Biochemist: The starting design is a 78-residue minibinder: QKFLSNKESNEFFEKFLKKYEPEMKEFAKKKGLPPNFEDDETEENPPQGRYLLFIQIIDSPEGTKMMNKFLEEFEKEQ

Its target is the copper chaperone PCu(A)C from a Rhodocyclaceae bacterium: MSFRSHWQGLAASLLLMATAQAAHADVLAIRDAYVREMPPVARNTAAFLVLANPGQAAVTVVGASTPAAARAELHDHLRDGEVMRMRRVESVEVPAGGEVRFAPGGLHVMLMDLAAPLRAGQVVAIDLVLADGQHVTVQAPVRPMATMGMPPAAGGGHGDMRH

Backbone model:
Amino acid sequence: MSFRSHWQGLAASLLLMATAQAAHADVLAIRDAYVREMPPVARNTAAFLVLANPGQAAVTVVGASTPAAARAELHDHLRDGEVMRMRRVESVEVPAGGEVRFAPGGLHVMLMDLAAPLRAGQVVAIDLVLADGQHVTVQAPVRPMATMGMPPAAGGGHGDMRH
Amino acid sequence: QKFLSNKESNEFFEKFLKKYEPEMKEFAKKKGLPPNFEDDETEENPPQGRYLLFIQIIDSPEGTKMMNKFLEEFEKEQ
């Protein structure tokens, strides 16, 4: 009796876990994630990414965290006539079957009070918190600063910037 | 190899903004952006709002060049 009960209980648990894992796997797909490299004098930076929702219901992101910074917040830029404002947003909704792009000049994840300098080539883990309490982990490579359109010959010895 | 404290970083960027704000406004106009930047953040962390807004715009050769030039000048004064 107990052995057959264990098998029936195991089968029910496996089915439940399988459906939960499948639903979790389909919540959001992450594309093009990166964190902006900043000079060591900067204690803050931003992350950018695309959130894609292949599901049948809207998904709402309500927060972010990362071990790389003391705080992470969802921010946006607004134009109000002659004024550009940055503001914290409480949430970002990704429509069913839709996408939301976090890009320079728009939505971003602000990373505040960095624990250490971030160098190009490192990967930053960012945890997104959903309105239903689920979490989505983003692996975001640190992308180098735009070095300019200047000739590379001038840049070849730029290790000097570490003075 | 200086990783500044928050206080030192804020002082660095206060100097940067003071020096380059007119140039940043002209830059914004060229890009069709509003030339005036305001923060909705608390006053406990000025000037981080405008600094962070500049991060969003520096994804251009001109903005990166401006930052690198100021950083070089800052390092020479050390």

How does it sit?

Structural biologist: All structures and binding effects here are computed rather than measured. A binder strand pairs with the target's around Met84, helix 2 lies over target Met38, and the binder's N-terminal region meets target Val41 and Arg43. Mutated residues are always the binder's, and their contact partners the target's.

Biochemist: Trial 1 puts aspartate in place of Phe3, asparagine in place of Pro34 and tryptophan in place of Asp59. What happens?

Structural biologist: Phe3 touches Arg43 and Leu114 through Pro117, Pro34 lies against Met84, and Asp59 forms a salt bridge with Arg36. Predicted binding is much weaker, with no reliable pose to show which mutation matters.

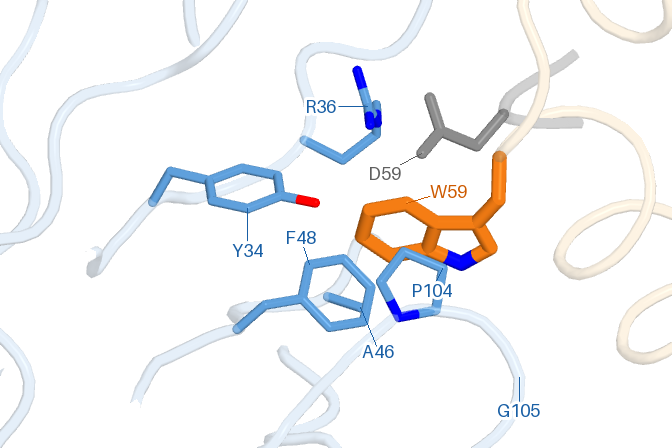
Tryptophan (orange) in place of Asp59 (gray), near target Arg36 and Phe48 (blue). These views use one predicted model apiece and draw its polar contacts as dashes; some don't hold up in repeat predictions, and the text doesn't count them.

Biochemist: And trial 2, asparagine in place of Asp59 alone?

Structural biologist: This neutralizes Arg36's partner. Predicted binding is far weaker, and the pose is uncertain. Asparagine has nearly the same shape, so the charge probably matters.

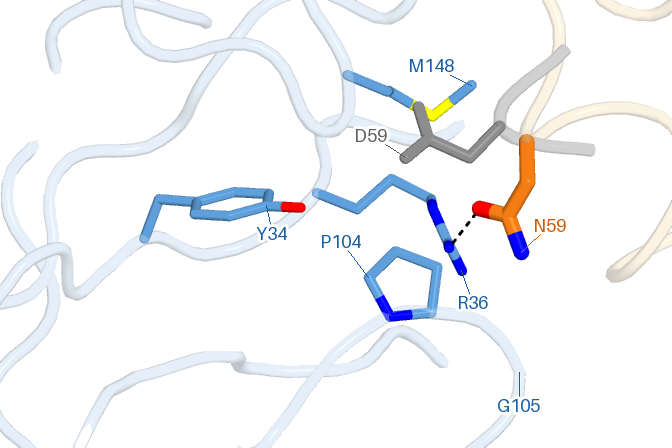
Asparagine in place of Asp59, near target Arg36.

Biochemist: Trial 3 has threonine in place of Ser5, glutamate in place of Asp40 and methionine in place of Leu52.

Structural biologist: Ser5 grazes Arg43, Asp40 touches Arg87, and Leu52, on helix 2, meets Met86 and Met110. Stronger predicted binding makes this the running best. Glu40 adds a salt bridge to Arg87 and a backbone hydrogen bond to Met86, while flexible Met52 reaches Phe48, His77 and His108. Either could explain the gain.

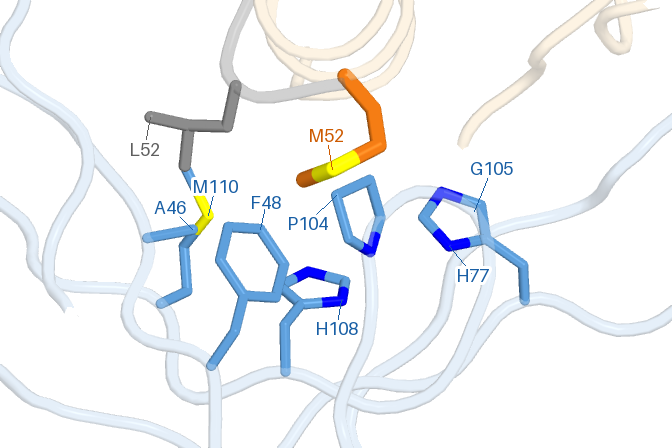
Methionine in place of Leu52, near target Phe48 and His108.

Biochemist: Trial 4 tries methionine in place of Asn10, arginine in place of Glu38 and leucine in place of Asp59.

Structural biologist: Asn10 brushes Asn44, while the acids pair with Arg85 and Arg36. Predicted binding becomes much weaker, with no dependable pose, plausibly because neither salt bridge can form.

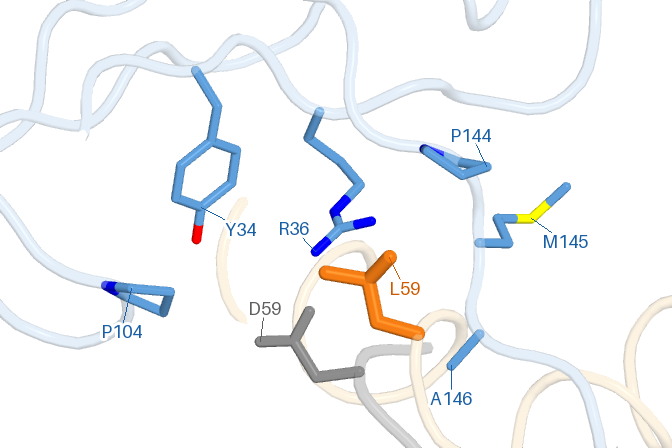
Leucine in place of Asp59, near target Arg36.

Biochemist: What about trial 5: tyrosine in place of Phe12, histidine in place of Phe54 and lysine in place of Leu71?

Structural biologist: Phe12 touches Val41, Phe54 covers Met38 and Pro39, and Leu71 also meets Pro39. Binding is predicted to be far weaker. Tyr12 keeps its contact, but His54 and Lys71 make almost none, suggesting this loop prefers nonpolar partners.

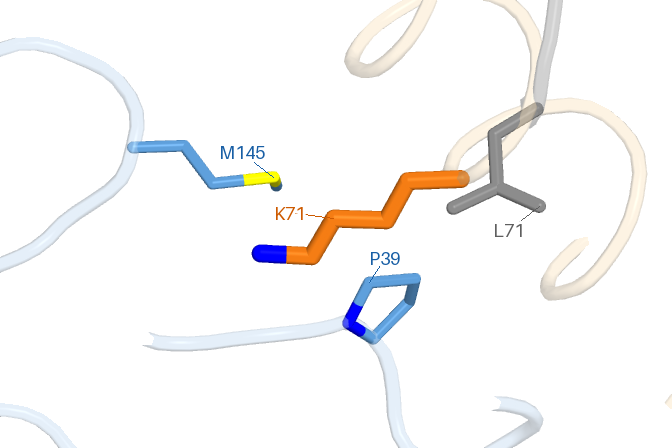
Lysine in place of Leu71, near target Pro39.

Biochemist: Trial 6 brings threonine in place of Ser9, methionine in place of Gln48 and valine in place of Tyr51.

Structural biologist: Ser9 hydrogen-bonds to Val41's backbone, Gln48 touches Met86 and Met110, and Tyr51 meets Met38 and Asn44. Predicted binding is much weaker. Met48 gains contacts, but Thr9 disengages and the smaller Val51 loses Met38, which probably costs more.

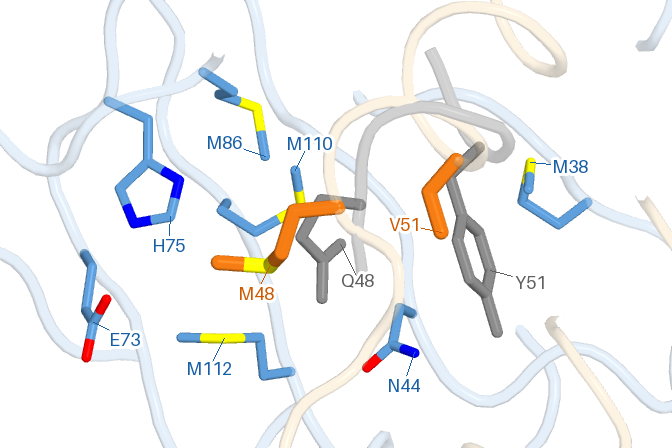
Methionine in place of Gln48 and valine in place of Tyr51, near target Met38 and Met110.

Biochemist: Trial 7 is serine in place of Asn6.

Structural biologist: Asn6, on helix 1, only skims Arg43. Predicted binding weakens, although Ser6 hydrogen-bonds to Asp113. Lost packing elsewhere, including binder Ile55 against Phe48, may be responsible.

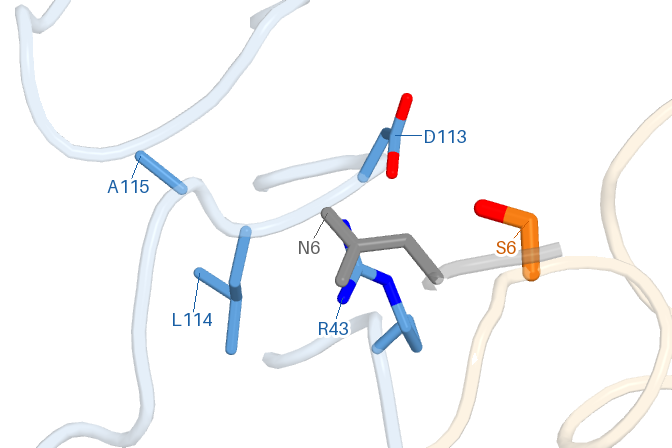
Serine in place of Asn6, near target Asp113.

Biochemist: Trial 8 combines glutamine in place of Asn6, tyrosine in place of Phe37 and leucine in place of Gln48.

Structural biologist: Asn6 skims Arg43, the strand's Phe37 touches His77, Met84 and Gly105, and Gln48 meets Met86 and Met110. Predicted binding is stronger, so all three carry forward. Gln6 rests on Arg43, Tyr37 keeps His77 and Met84, and Leu48 adds Asn44 and Met112. Leucine plausibly suits those methionines, though its effect isn't isolated.

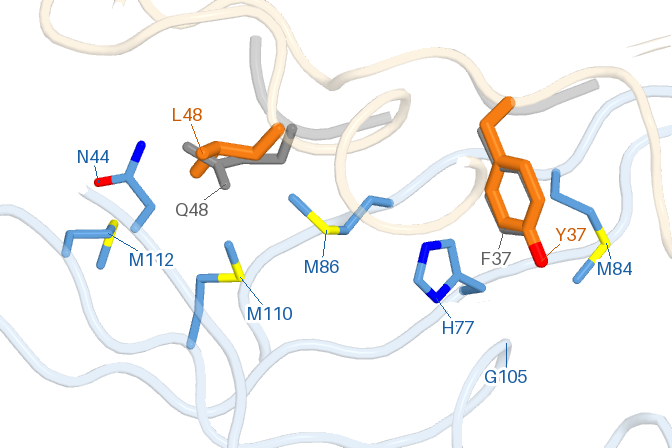
Leucine in place of Gln48 and tyrosine in place of Phe37, near target Met110 and His77.

Biochemist: Trial 9 uses serine in place of Leu33, arginine in place of Glu44 and tyrosine in place of Leu71.

Structural biologist: Leu33 has no lasting contact, Glu44 pairs with target Arg71, and binder Leu71 touches Pro39. The result is much weaker predicted binding and a shifted pose, with Tyr71 on Val41. Arg44 pairs with Glu73 but sits near target Arg71, so repulsion may contribute.

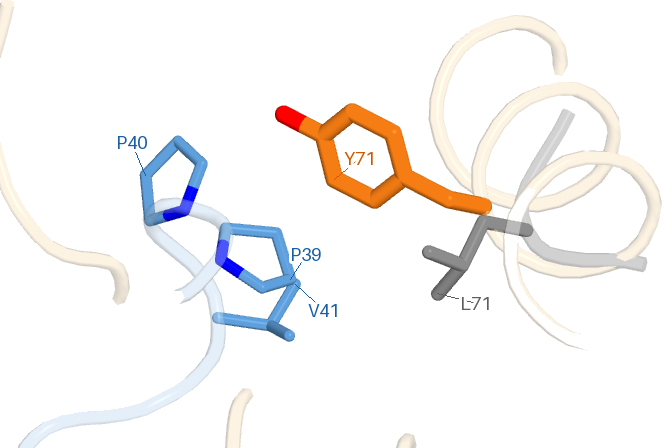
Tyrosine in place of Leu71, near target Pro39 and Val41.

Biochemist: And alanine in place of Met52, in trial 10?

Structural biologist: Met52 nestles among Phe48, His77, Pro104, Gly105 and His108. Predicted binding is far weaker. Alanine touches only Met86, presumably leaving that pocket unfilled.

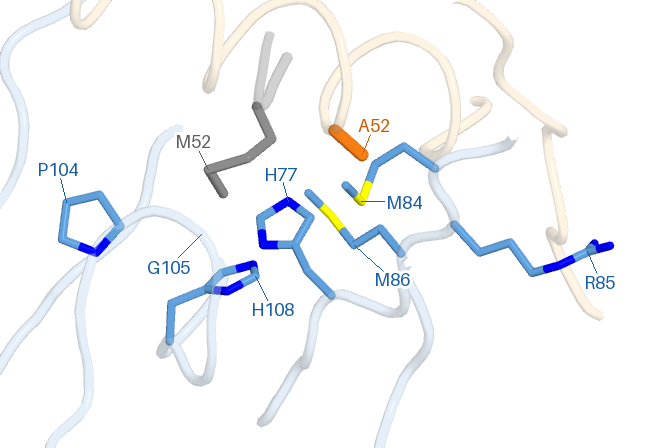
Alanine in place of Met52, near target His77 and Met86.

Biochemist: Trial 11 puts phenylalanine in place of Leu4, glutamine in place of Ile55 and glutamate in place of Asn68.

Structural biologist: Leu4 contacts Val41 and Arg43; Ile55 touches Arg36, Met38, Phe48 and Pro104; Asn68 grazes Met145. Predicted binding comes out much weaker. Phe4 keeps its contacts and Glu68 has none that persist. Gln55 hydrogen-bonds to Arg36 but loses Phe48 and Pro104, possibly a poor trade in a greasy site.

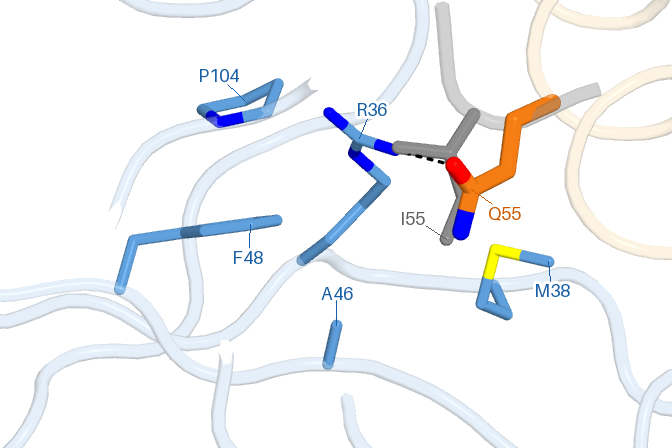
Glutamine in place of Ile55, near target Arg36 and Phe48.

Biochemist: Trial 12 has asparagine in place of Gln6.

Structural biologist: Gln6 lies against Arg43. This reversion gives weaker predicted binding. Asparagine touches Arg43 too, so the contacts don't explain it.

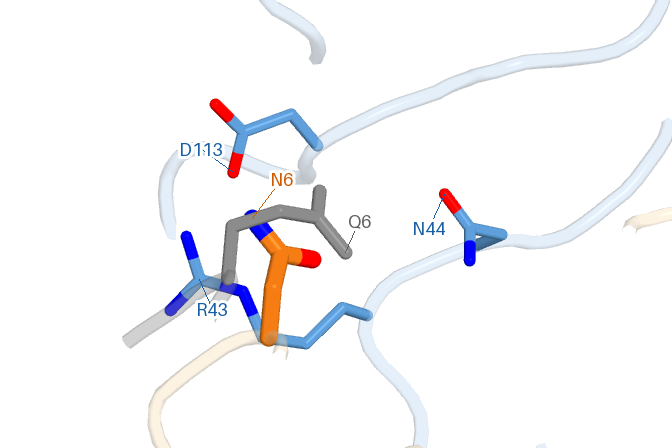
Asparagine in place of Gln6, near target Arg43.

Biochemist: What of trial 13, arginine in place of Met52?

Structural biologist: Methionine occupies the pocket by Phe48 and His108. With arginine, predicted binding is much weaker. It touches only Met86, suggesting that length is no substitute for nonpolar character here.

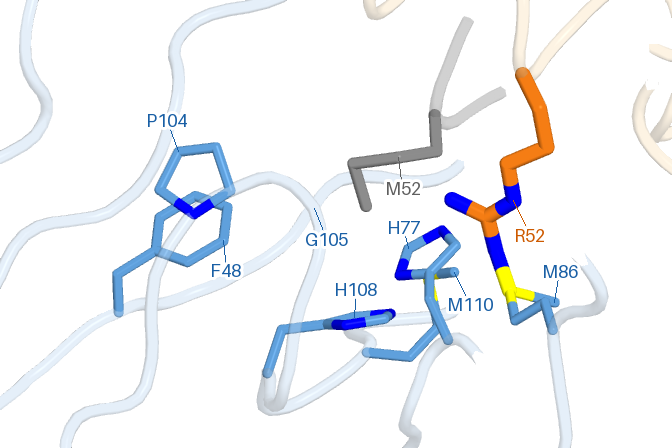
Arginine in place of Met52, near target Phe48 and Met86.

Biochemist: Trial 14 tries serine in place of Thr5, aspartate in place of Glu40 and leucine in place of Ile58.

Structural biologist: Thr5 brushes Arg43, Glu40 touches Arg87, and Ile58 meets Arg36 and Met145. Predicted binding is about unchanged, and the running best stays. Asp40 makes a backbone bond to Met86, and Leu58 adds Met38 and Ala146. These conservative mutations may be tolerated or may offset one another.

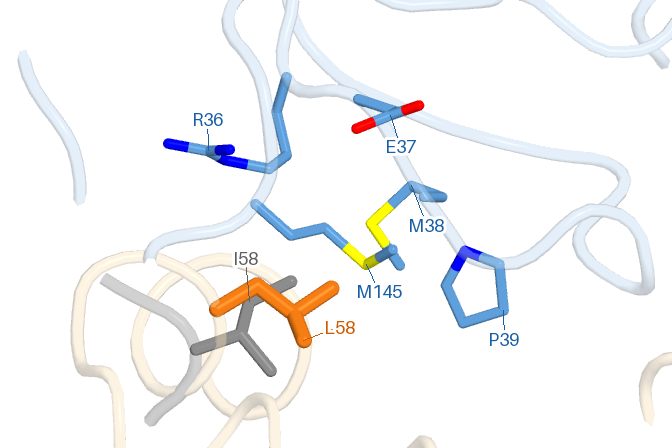
Leucine in place of Ile58, near target Arg36 and Met145.

Biochemist: Trial 15 brings tryptophan in place of Tyr51, methionine in place of Lys65 and asparagine in place of Glu75.

Structural biologist: Tyr51 touches Met38, Ala42 and Met110 and hydrogen-bonds to Asn44; the others, on helix 3, scarcely engage. Predicted binding is weaker. Met65 reaches Met148, but Trp51 loses Met110 and the hydrogen bond, a possible cause.

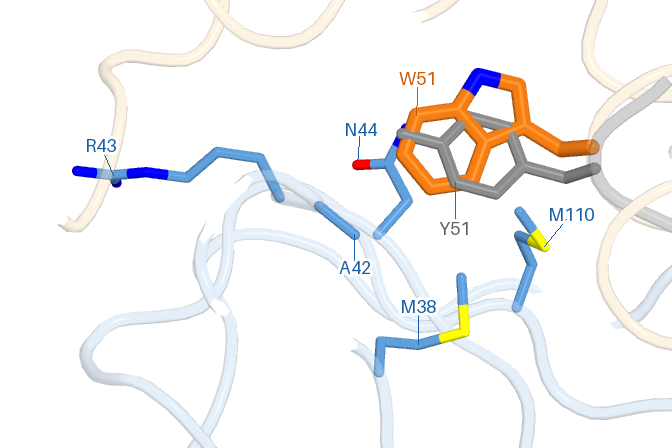
Tryptophan in place of Tyr51, near target Asn44 and Met110.

Biochemist: Trial 16 is valine in place of Arg50.

Structural biologist: Arg50, on helix 2, has no persistent target contact. Predicted binding is stronger, and valine joins the running best. It has no such contact either. Binder Pro61 gains Thr147, but the contacts offer no clear explanation.

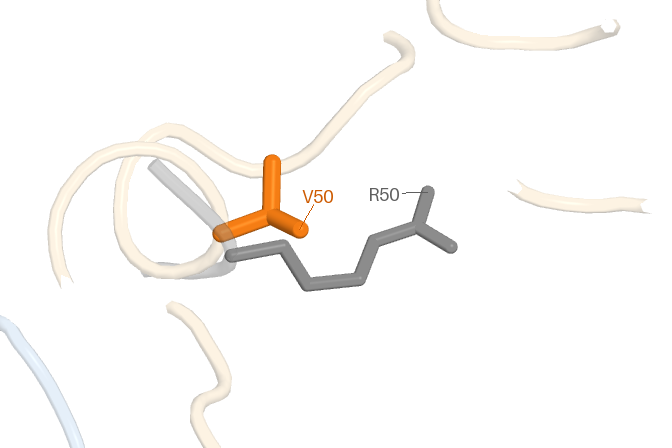
Valine in place of Arg50, with no target residue close enough to draw.

Biochemist: Trial 17 combines isoleucine in place of Phe3, methionine in place of Glu40 and phenylalanine in place of Tyr51.

Structural biologist: Phe3 spans Arg43 and Leu114 through Pro117, Glu40 contacts Met86 and Arg87, and Tyr51 hydrogen-bonds to Asn44. Predicted binding is far weaker. Met40 keeps its contacts, but Ile3 retains only Pro117, and Phe51, lacking the hydroxyl, loses that bond and Met110. Either loss could matter.

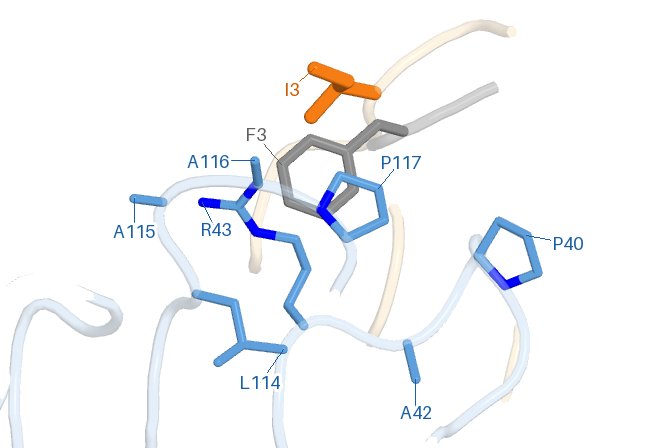
Isoleucine in place of Phe3, near target Arg43 and Pro117.

Biochemist: Which design is best overall?

Structural biologist: Trial 16's, carrying Thr5, Gln6, Tyr37, Glu40, Leu48, Val50 and Met52. Its pose is confidently modelled, and predicted binding is much stronger than at the start: QKFLTQKESNEFFEKFLKKYEPEMKEFAKKKGLPPNYEDEETEENPPLGVYMLFIQIIDSPEGTKMMNKFLEEFEKEQ

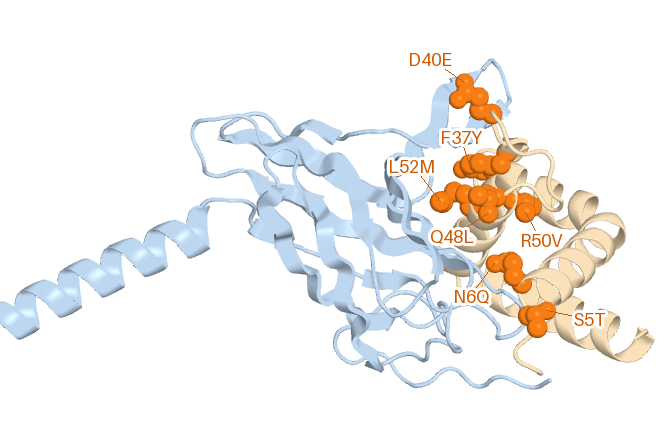
The final complex, target pale blue and binder pale orange, with side chains that differ from the start as orange spheres.

Biochemist: So what does this target want from a binder?

Structural biologist: The predictions favor a nonpolar face on helix 2, with Met52 in the pocket and negatively charged Asp59 opposite target Arg36. Single mutations support both, along with Gln6 and Val50. Combined mutations suggest keeping aromatic Phe3, hydrogen-bonding Ser9 and Tyr51, and hydrophobic Leu48, Phe54, Ile55 and Leu71. They also favor a paired strand, with acidic Glu38 and nearby Glu44 facing target arginines. The predictions argue against neutralizing Asp59, shrinking or charging Met52, and trading nonpolar packing for a new hydrogen bond.